The nanobody in this run covers a mixed surface on a YhcH/YjgK/YiaL family protein from Mammaliicoccus, made up of helical segments near the N-terminus, an adjoining loop and parts of nearby strands. The target sequence may be only one domain of the protein. All structures and outcomes here are computed, not measured, with each effect coming from a comparison of predicted interfaces.

Target: MIIDELKNIDLYKSVIPKEIYDDIKTNLNGTTNNEIIKNFIHYKTESEKPFEQHQKYIDLHIMIEGKEFIGMVGENSYIIEKAYEEQDDFSLGKPKNKDYLITPFNENQFVIFFQGEAHKVGWTNNDESNEVEKIVYKFE

Starting nanobody: EVQLVESGGGVVQPGGSLRLSCVASRIDLSTTANAWYRQTPGNQRDWLATINGKGETNYADSVKGRFTVSRDNAKNTVYLQMNSLRPEDTALYYCRDFLDGYWGQGTLVTVSS

A model of the two together, with the target as the first chain:
């Protein structure tokens, strides 16, 4: 997992496809035509969220408005409860114990979840619920 | 250090026009996506218009055809030309730089009938 301020994105050119990096730099709030998987996401944060895992796509999240908490656990410390569904590229599960990473994810930050990294997003972690606007890029 | 300063707000009659300016210091607006938002009391900020680093523009349906975003790279300034103003356009107007995550302090627009 990588998390940093969006203004530092240039430090991560080696792990982000060029077309996605260029879109972030010049066209962040704009639509794209074809090769970039770019989703505009709106939701309200919740007190209970499941952990999910991806096998195909790397997810790059950019927080446009709002705040949430991220939980992240390595593949060796993750228990699958719902088997992987290739059609939607996810499995659901839980951490083996309470020793997992917790971090706030704030406005103007980005996070990268690599394949196999089980994570939860949209989580309040005992804070008040709030509206979230994110951009999510997906790439292999 | 980095500042975005909005100006050009004021009181105008319905059907009138205003031009808002957003001047940046210590960041270069010419290469990034910049946007205008507005906010009424008790509500979340509403996105209005974006100009990207390539000069391409996008607008919310509520202002499309009435508002125009533009940029003057030599002055490091983004503009919002507002025409055919309505009472519902009364709000505090903000500019934003997406890449660096800075907001201005806002400029008040009041459209009174």
């Amino acid at each position: 997992m990588i998390i940093d301020e969006l203004k530092n994105i240039d430090l991560y050119k080696s792990v982000i496809p060029k077309e996605i990096y260029d879109d972030i730099k010049t066209n962040l709030n704009g639509t794209t035509n074809n090769e970039i998987i770019k989703n505009f996401i709106h939701y309200k944060t919740e007190s209970e969220k499941p952990f999910e895992q991806h096998q195909k796509y790397i997810d790059l999240h950019i927080m446009i408005e709002g705040k949430e908490f991220i939980g992240m656990v390595g593949e060796n410390s993750y228990i699958i409860e719902k088997a992987y569904e290739e059609q939607d590229d996810f499995s659901l599960g839980k951490p083996k114990n309470k020793d997992y990473l917790i971090t706030p994810f704030n406005e103007n930050q980005f996070v990268i979840f690599f394949q196999g990294e089980a994570h939860k997003v949209g989580w309040t972690n005992n804070d008040e619920s709030n509206e979230v606007e994110k951009i999510v890029y997906k790439f292999e | 250090e980095v500042q975005l300063v909005e100006s050009g707000g004021g009181v105008v009659q319905p059907g009138g026009s205003l031009r808002l300016s957003c001047v940046a210091s210590r960041i270069d607006l010419s290469t990034t996506a910049n946007a205008w938002y507005r906010q009424t009391p008790g509500n979340q900020r509403d996105w209005l218009a974006t100009i990207n680093g390539k000069g391409e523009t996008n607008y919310a349906d509520s202002v499309k055809g009435r508002f125009t975003v533009s940029r003057d790279n030599a002055k490091n300034t983004v503009y919002l030309q507002m025409n055919s103003l309505r009472p519902e356009d009364t709000a505090l107007y903000y500019c934003r730089d997406f890449l660096d995550g800075y907001w201005g302090q806002g400029t008040l627009v009041t459209v009174s009938s």

Numbering runs sequentially along each chain, with no antibody scheme applied. Mutations are always in the binder, and each candidate is built on and compared with the baseline, the best design so far. The first baseline is the starting nanobody, which the prediction cannot place on the target with confidence.

## Candidate 1

Leu99Phe, in CDR3, is predicted to impair binding. An aromatic ring offers a broader hydrophobic face than leucine, but the binder's position is uncertain with either side chain, so there are no reliable contacts to explain the decline. The mutation is dropped.

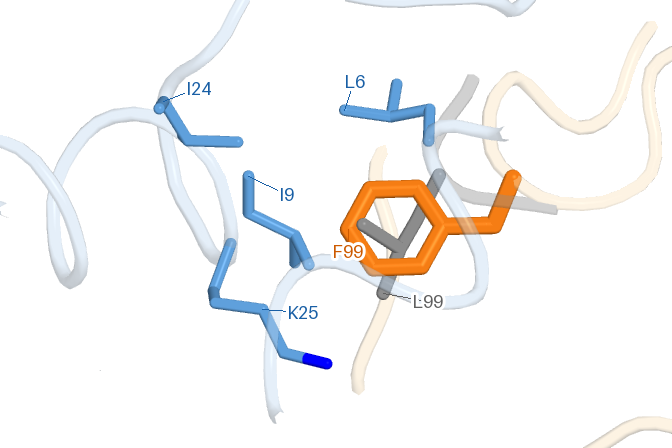
Leu99Phe with target Leu6, Ile9, Ile24 and Lys25; in the close-ups, the old side chain is gray, the new one orange and the target's residues blue. In every panel, a dashed line is a polar contact in that particular model; the description keeps to bonds found in a majority of the models.

## Candidate 2

Thr50Ser + Gly53Ala + Leu99Thr is computed to be unfavorable. In CDR2, position 50 loses a methyl group and position 53 gains one, while CDR3 trades a leucine for something smaller and more polar. No dependable pose emerges and the effects cannot be separated. The starting sequence stays.

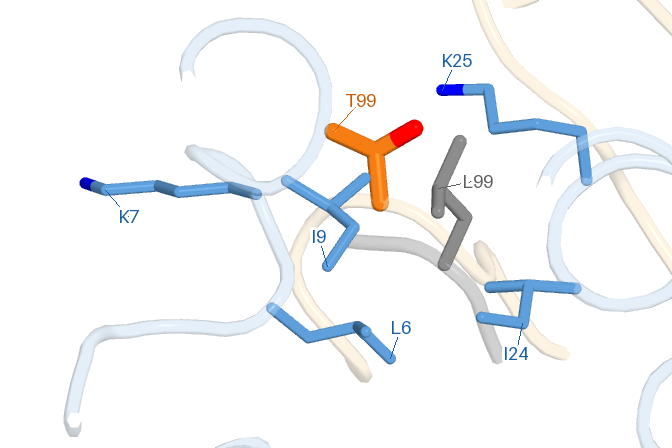
Leu99Thr, shown with target Leu6, Lys7, Ile9, Ile24 and Lys25.

## Candidate 3

For Thr32Tyr, the predicted effect is negative. A large phenolic ring replaces a small hydroxyl side chain in CDR1, but the binder still does not settle on the target, leaving the cause unknown. Thr32 is retained.

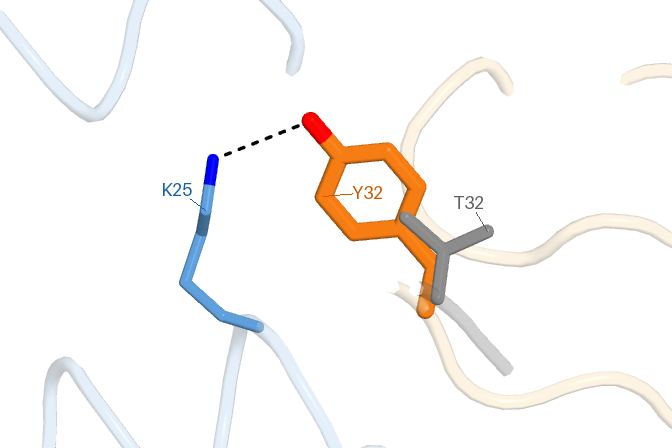
Thr32Tyr and target Lys25.

## Candidate 4

With Ala33Val, the nanobody is predicted to bind worse. Valine adds branched bulk next to the CDR1 backbone. Neither version is docked reliably enough to show whether that bulk is the problem, and the baseline keeps its alanine.

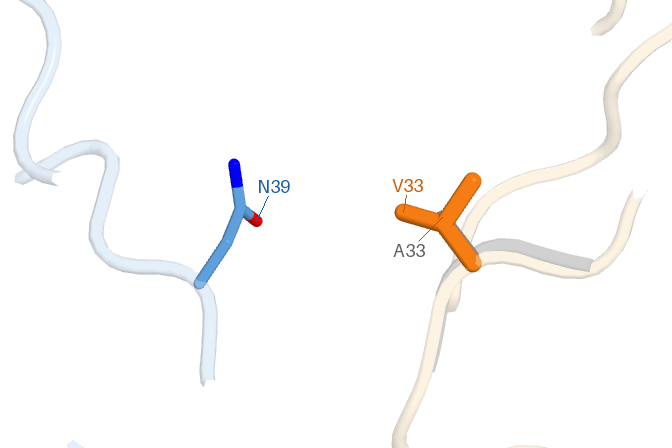
Ala33Val with target Asn39, the old binder superimposed on the new pose.

## Candidate 5

Arg96Phe + Leu99Glu + Tyr102Phe is predicted to be deleterious. Together these remove a positive charge from CDR3, add a negative one and take away a hydroxyl. The placement remains too uncertain for a structural explanation, and none of them is kept.

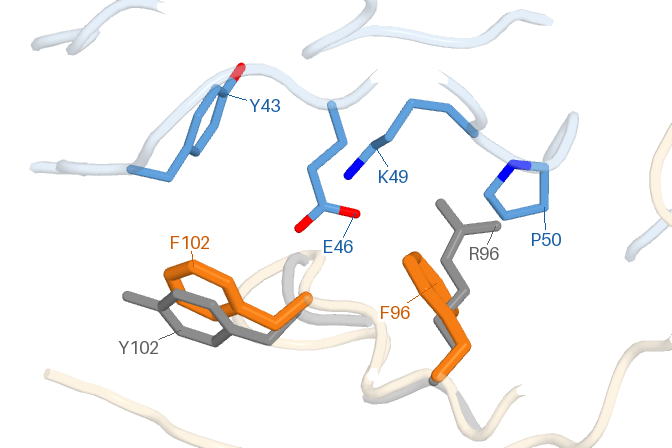
Arg96Phe and Tyr102Phe with target Tyr43, Glu46, Lys49 and Pro50, the old binder overlaid on the new pose.

## Candidate 6

Thr31Glu + Leu99Phe + Asp100Tyr is predicted to improve binding, and for the first time there is a pose we can interpret. The binder's Phe99 lies against target Ile9, Ile24 and Lys25, where the isoleucines and presumably the lysine's aliphatic stem offer a suitable surface for a ring. Glu31 in CDR1 forms a salt bridge with that same lysine. Tyr100 has no persistent partner on the target.

Leu99Phe alone was unfavorable in the starting sequence, so the gain apparently needs at least one of its companions. The salt bridge or the removal of Asp100's charge could contribute, but neither is tested alone. All three mutations enter the baseline.

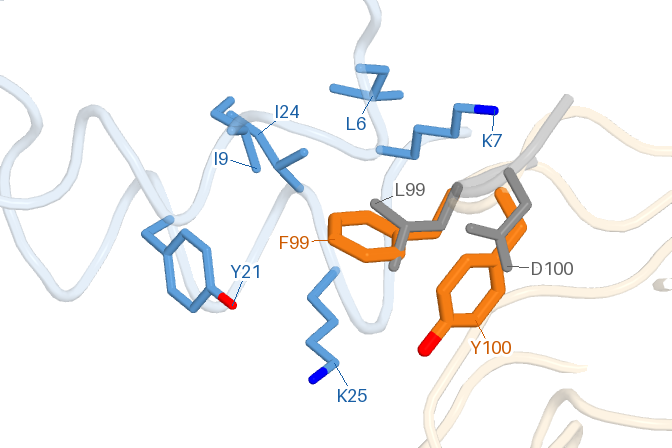
Leu99Phe and Asp100Tyr with target Leu6, Lys7, Ile9, Tyr21, Ile24 and Lys25.

## Candidate 7

Ala33Trp + Arg96Gln + Phe99Glu is predicted to bind far worse. In the baseline, the binder's Ala33 just grazes the target from Lys25 to Asn29. Arg96 rests against target Ile64, hydrogen-bonds to its backbone and pairs with Glu65, while Phe99 covers the isoleucine patch.

After the mutations, the pose is no longer credible. Tryptophan may crowd the target loop, glutamine cannot form a salt bridge, and glutamate brings charge to a hydrophobic surface. Any of these could be responsible, and the set is discarded.

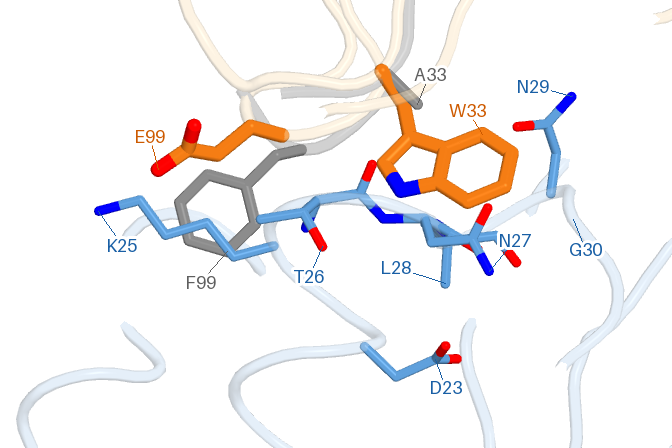
Phe99Glu and Ala33Trp with target Asp23 and Lys25 through Gly30, the variant superimposed on the earlier design's pose.

## Candidate 8

Ala33Ser + Lys54Asn + Phe98Leu is predicted to be roughly neutral. The binder's Ser33 hydrogen-bonds to the backbone of target Thr26 and Leu28, where alanine made only glancing contact. At position 98 in CDR3, phenylalanine touched both Leu28 and Asn29 of the target, but leucine keeps only Asn29. Neither lysine nor asparagine at position 54 engages the target consistently, and the salt bridge from binder Glu31 to target Lys25 disappears.

The new hydrogen bonds may offset the losses, though the individual changes could also simply be small. The baseline is unchanged.

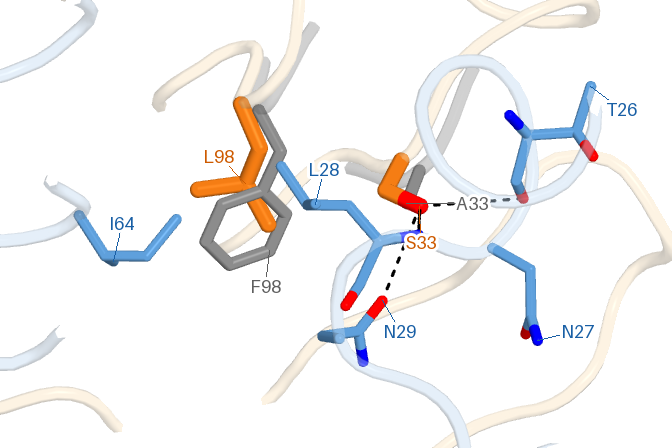
Ala33Ser and Phe98Leu with target Thr26, Asn27, Leu28, Asn29 and Ile64.

## Candidate 9

The predicted effect of Ala33Val + Thr50Ala + Phe99Met is strongly negative. The binder's Thr50 had been lying against target Asn29 and hydrogen-bonding to it, which requires a hydroxyl that alanine lacks. Methionine is hydrophobic but has no flat, rigid ring to lay on Ile9 and Ile24, and valine adds bulk beside the target loop. The binder loses its defined position, for which no single mutation can be blamed, and the baseline stands.

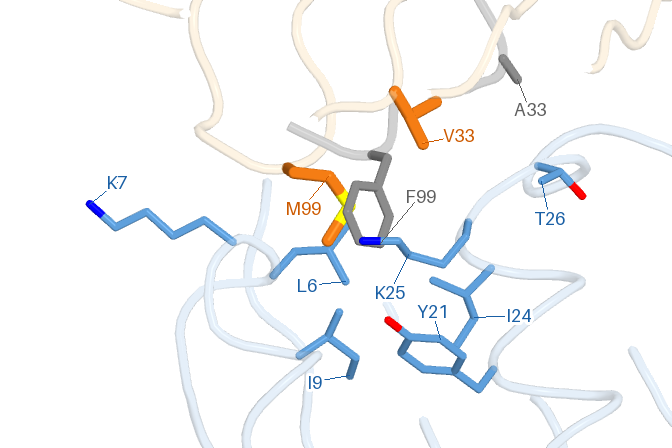
Phe99Met and Ala33Val with target Leu6, Lys7, Ile9, Tyr21, Ile24, Lys25 and Thr26.

## Candidate 10

Phe99Leu is computed to be unfavorable. Restoring the original leucine, with Glu31 and Tyr100 still present, replaces a defined contact with target Ile9, Ile24 and Lys25 by an uncertain pose. Hydrophobicity alone therefore seems insufficient, and the ring's size or shape probably matters. Taken with the first candidate, this suggests that Phe99 supports the interface but only in a suitable background. It stays in the baseline.

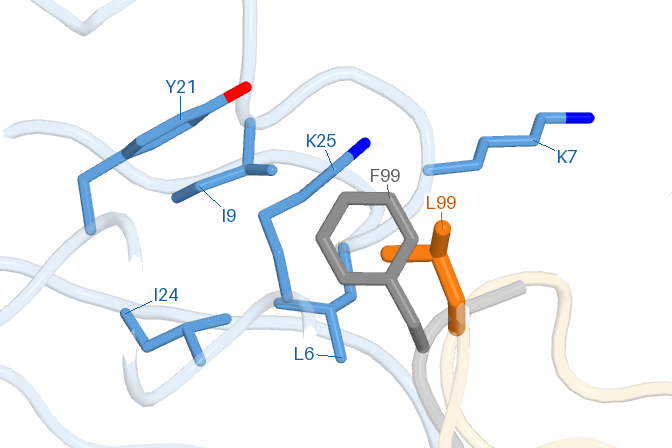
Phe99Leu, shown with target Leu6, Lys7, Ile9, Tyr21, Ile24 and Lys25.

## Candidate 11

Lys54Phe is predicted to be beneficial. The CDR2 lysine had no lasting contact with the target, whereas the phenylalanine settles against target Thr26. Elsewhere, the binder's Phe99 picks up target Tyr21.

Threonine has a methyl group that a ring can cover, so the likely gain is added nonpolar contact. Asparagine at this position also lacked a stable partner, which fits that reading. Phe54 is carried forward.

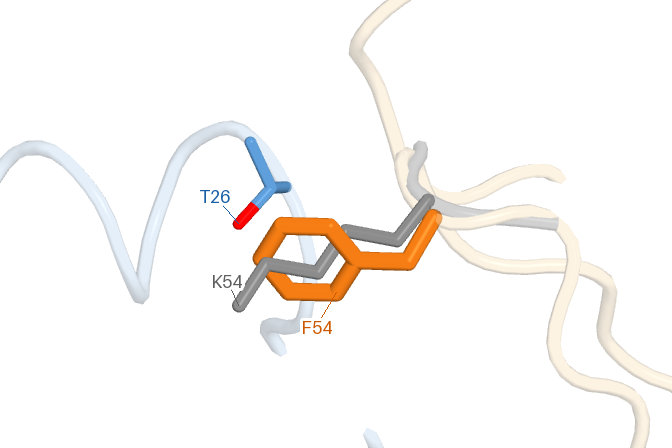
Lys54Phe and target Thr26.

## Candidate 12

Adding Gly53Ala gives a nanobody that is predicted to bind better. The binder's glycine already made a main-chain hydrogen bond with the backbone of target Thr26. Alanine preserves it and adds side-chain contact with the same residue, and may also stiffen CDR2. Phe99 loses its contact with target Tyr21, which thus appears dispensable.

This mutation was part of the unfavorable second candidate, but there it came with other changes and in a binder with no settled pose. Here it is isolated, and it joins the baseline.

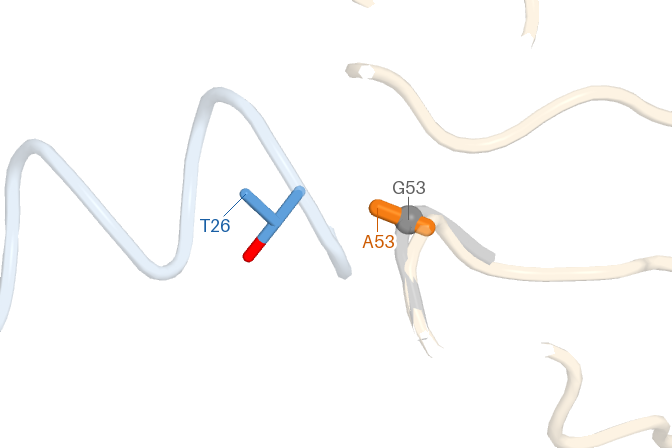
Gly53Ala and target Thr26.

## Candidate 13

Phe98Val is predicted to impair binding severely. The valine still touches target Leu28 and Asn29, but the contacts around it shift. The binder's Gly101 loses its backbone hydrogen bond to target Asn108, while Arg96 gains a salt bridge with Glu107 and Phe99 reaches Leu6 and Lys7.

These contacts do not readily explain so large a drop. Possibly the small, beta-branched side chain fills the site poorly and lets CDR3 sit differently, whereas the longer leucine was tolerated in a combination. Phe98 is kept.

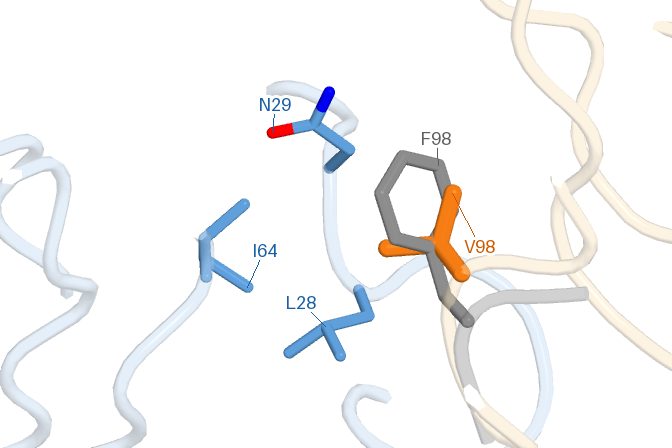
Phe98Val with target Leu28, Asn29 and Ile64.

## Candidate 14

Phe99Glu, this time alone, is computed to be highly unfavorable. The ring's contact with target Ile9, Ile24 and Lys25 is lost, along with any convincing pose. Glutamate could in principle pair with the lysine, but it probably cannot make up for removing the ring and placing a carboxylate against isoleucines. This mutation might have been enough to account for the seventh candidate's decline. The baseline does not change.

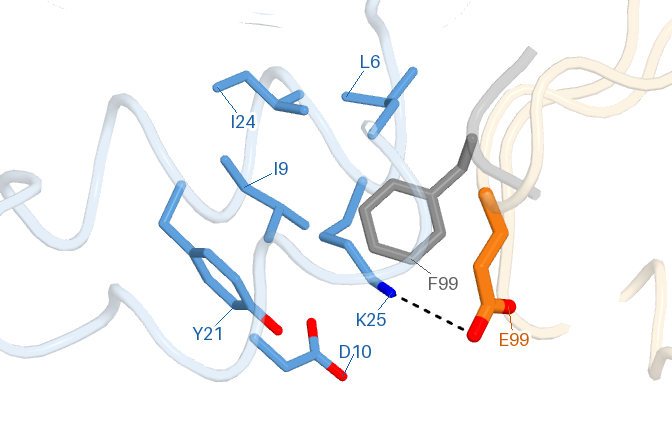
Phe99Glu, shown with target Leu6, Ile9, Asp10, Tyr21, Ile24 and Lys25.

## Candidate 15

With Phe98Ser, the nanobody is predicted to bind much worse. Phenylalanine covered target Leu28 and Asn29, and with serine the binder can no longer be placed reliably. Across phenylalanine, leucine, valine and serine, the simplest inference is that this position needs substantial hydrophobic volume. The mutation is not adopted.

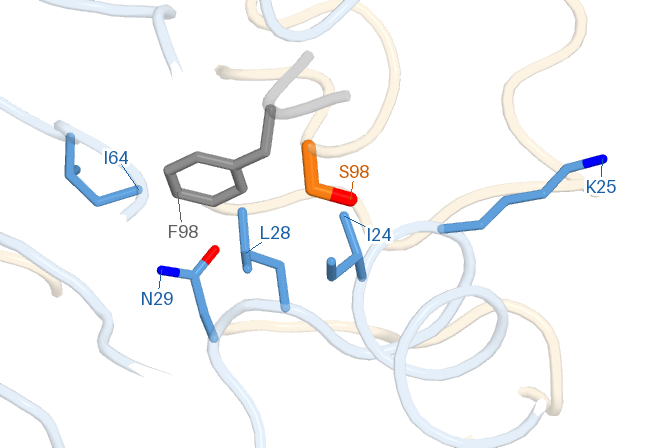
Phe98Ser with target Ile24, Lys25, Leu28, Asn29 and Ile64.

## The resulting design

The best design is candidate 12, which carries Thr31Glu + Gly53Ala + Lys54Phe + Leu99Phe + Asp100Tyr. It is predicted to bind far better than the starting nanobody, although confidence in its modelled interface is only moderate.

Final nanobody: EVQLVESGGGVVQPGGSLRLSCVASRIDLSETANAWYRQTPGNQRDWLATINAFGETNYADSVKGRFTVSRDNAKNTVYLQMNSLRPEDTALYYCRDFFYGYWGQGTLVTVSS

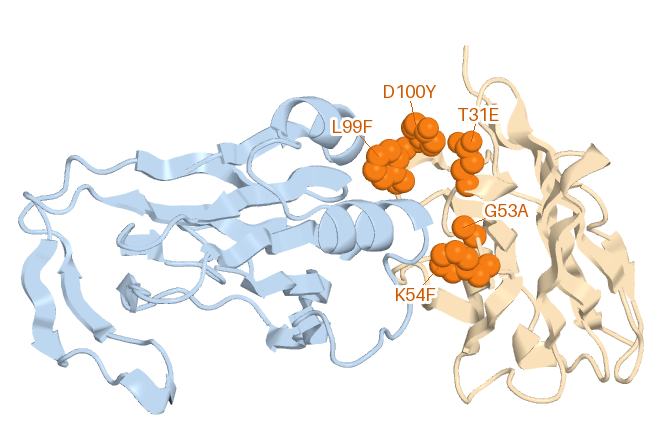
The whole final complex, with the target in pale blue, the binder in pale orange and the side chains that differ from the start as orange spheres.

## What this target wants

Above all, the predictions favor neighboring aromatic residues in CDR3: Phe98 on target Leu28 and Asn29, and Phe99 on target Ile9, Ile24 and Lys25. In CDR2 they favor nonpolar cover for target Thr26, with a small Ala53 that preserves the backbone hydrogen bond and a ring at position 54.

Polar contacts complete the modelled interface. The binder's Asn52 hydrogen-bonds to target Asn27, Arg96 to Asn108 and the Ile64 backbone, and the Gly101 backbone to Asn108. Framework residues Tyr37 and Trp103 hydrogen-bond to target Glu65 and Glu107, respectively. None of these binder residues was mutated alone, so their importance is uncertain. Glu31 and Tyr100 arrived with the first interpretable pose, but neither is among the final design's main contacts.

The predictions argue against valine or serine at binder position 98, and against leucine or especially glutamate at 99. Position 33, beside target Asn27, seems best kept small, since alanine and serine are accommodated while valine and tryptophan appear only in candidates predicted to bind worse.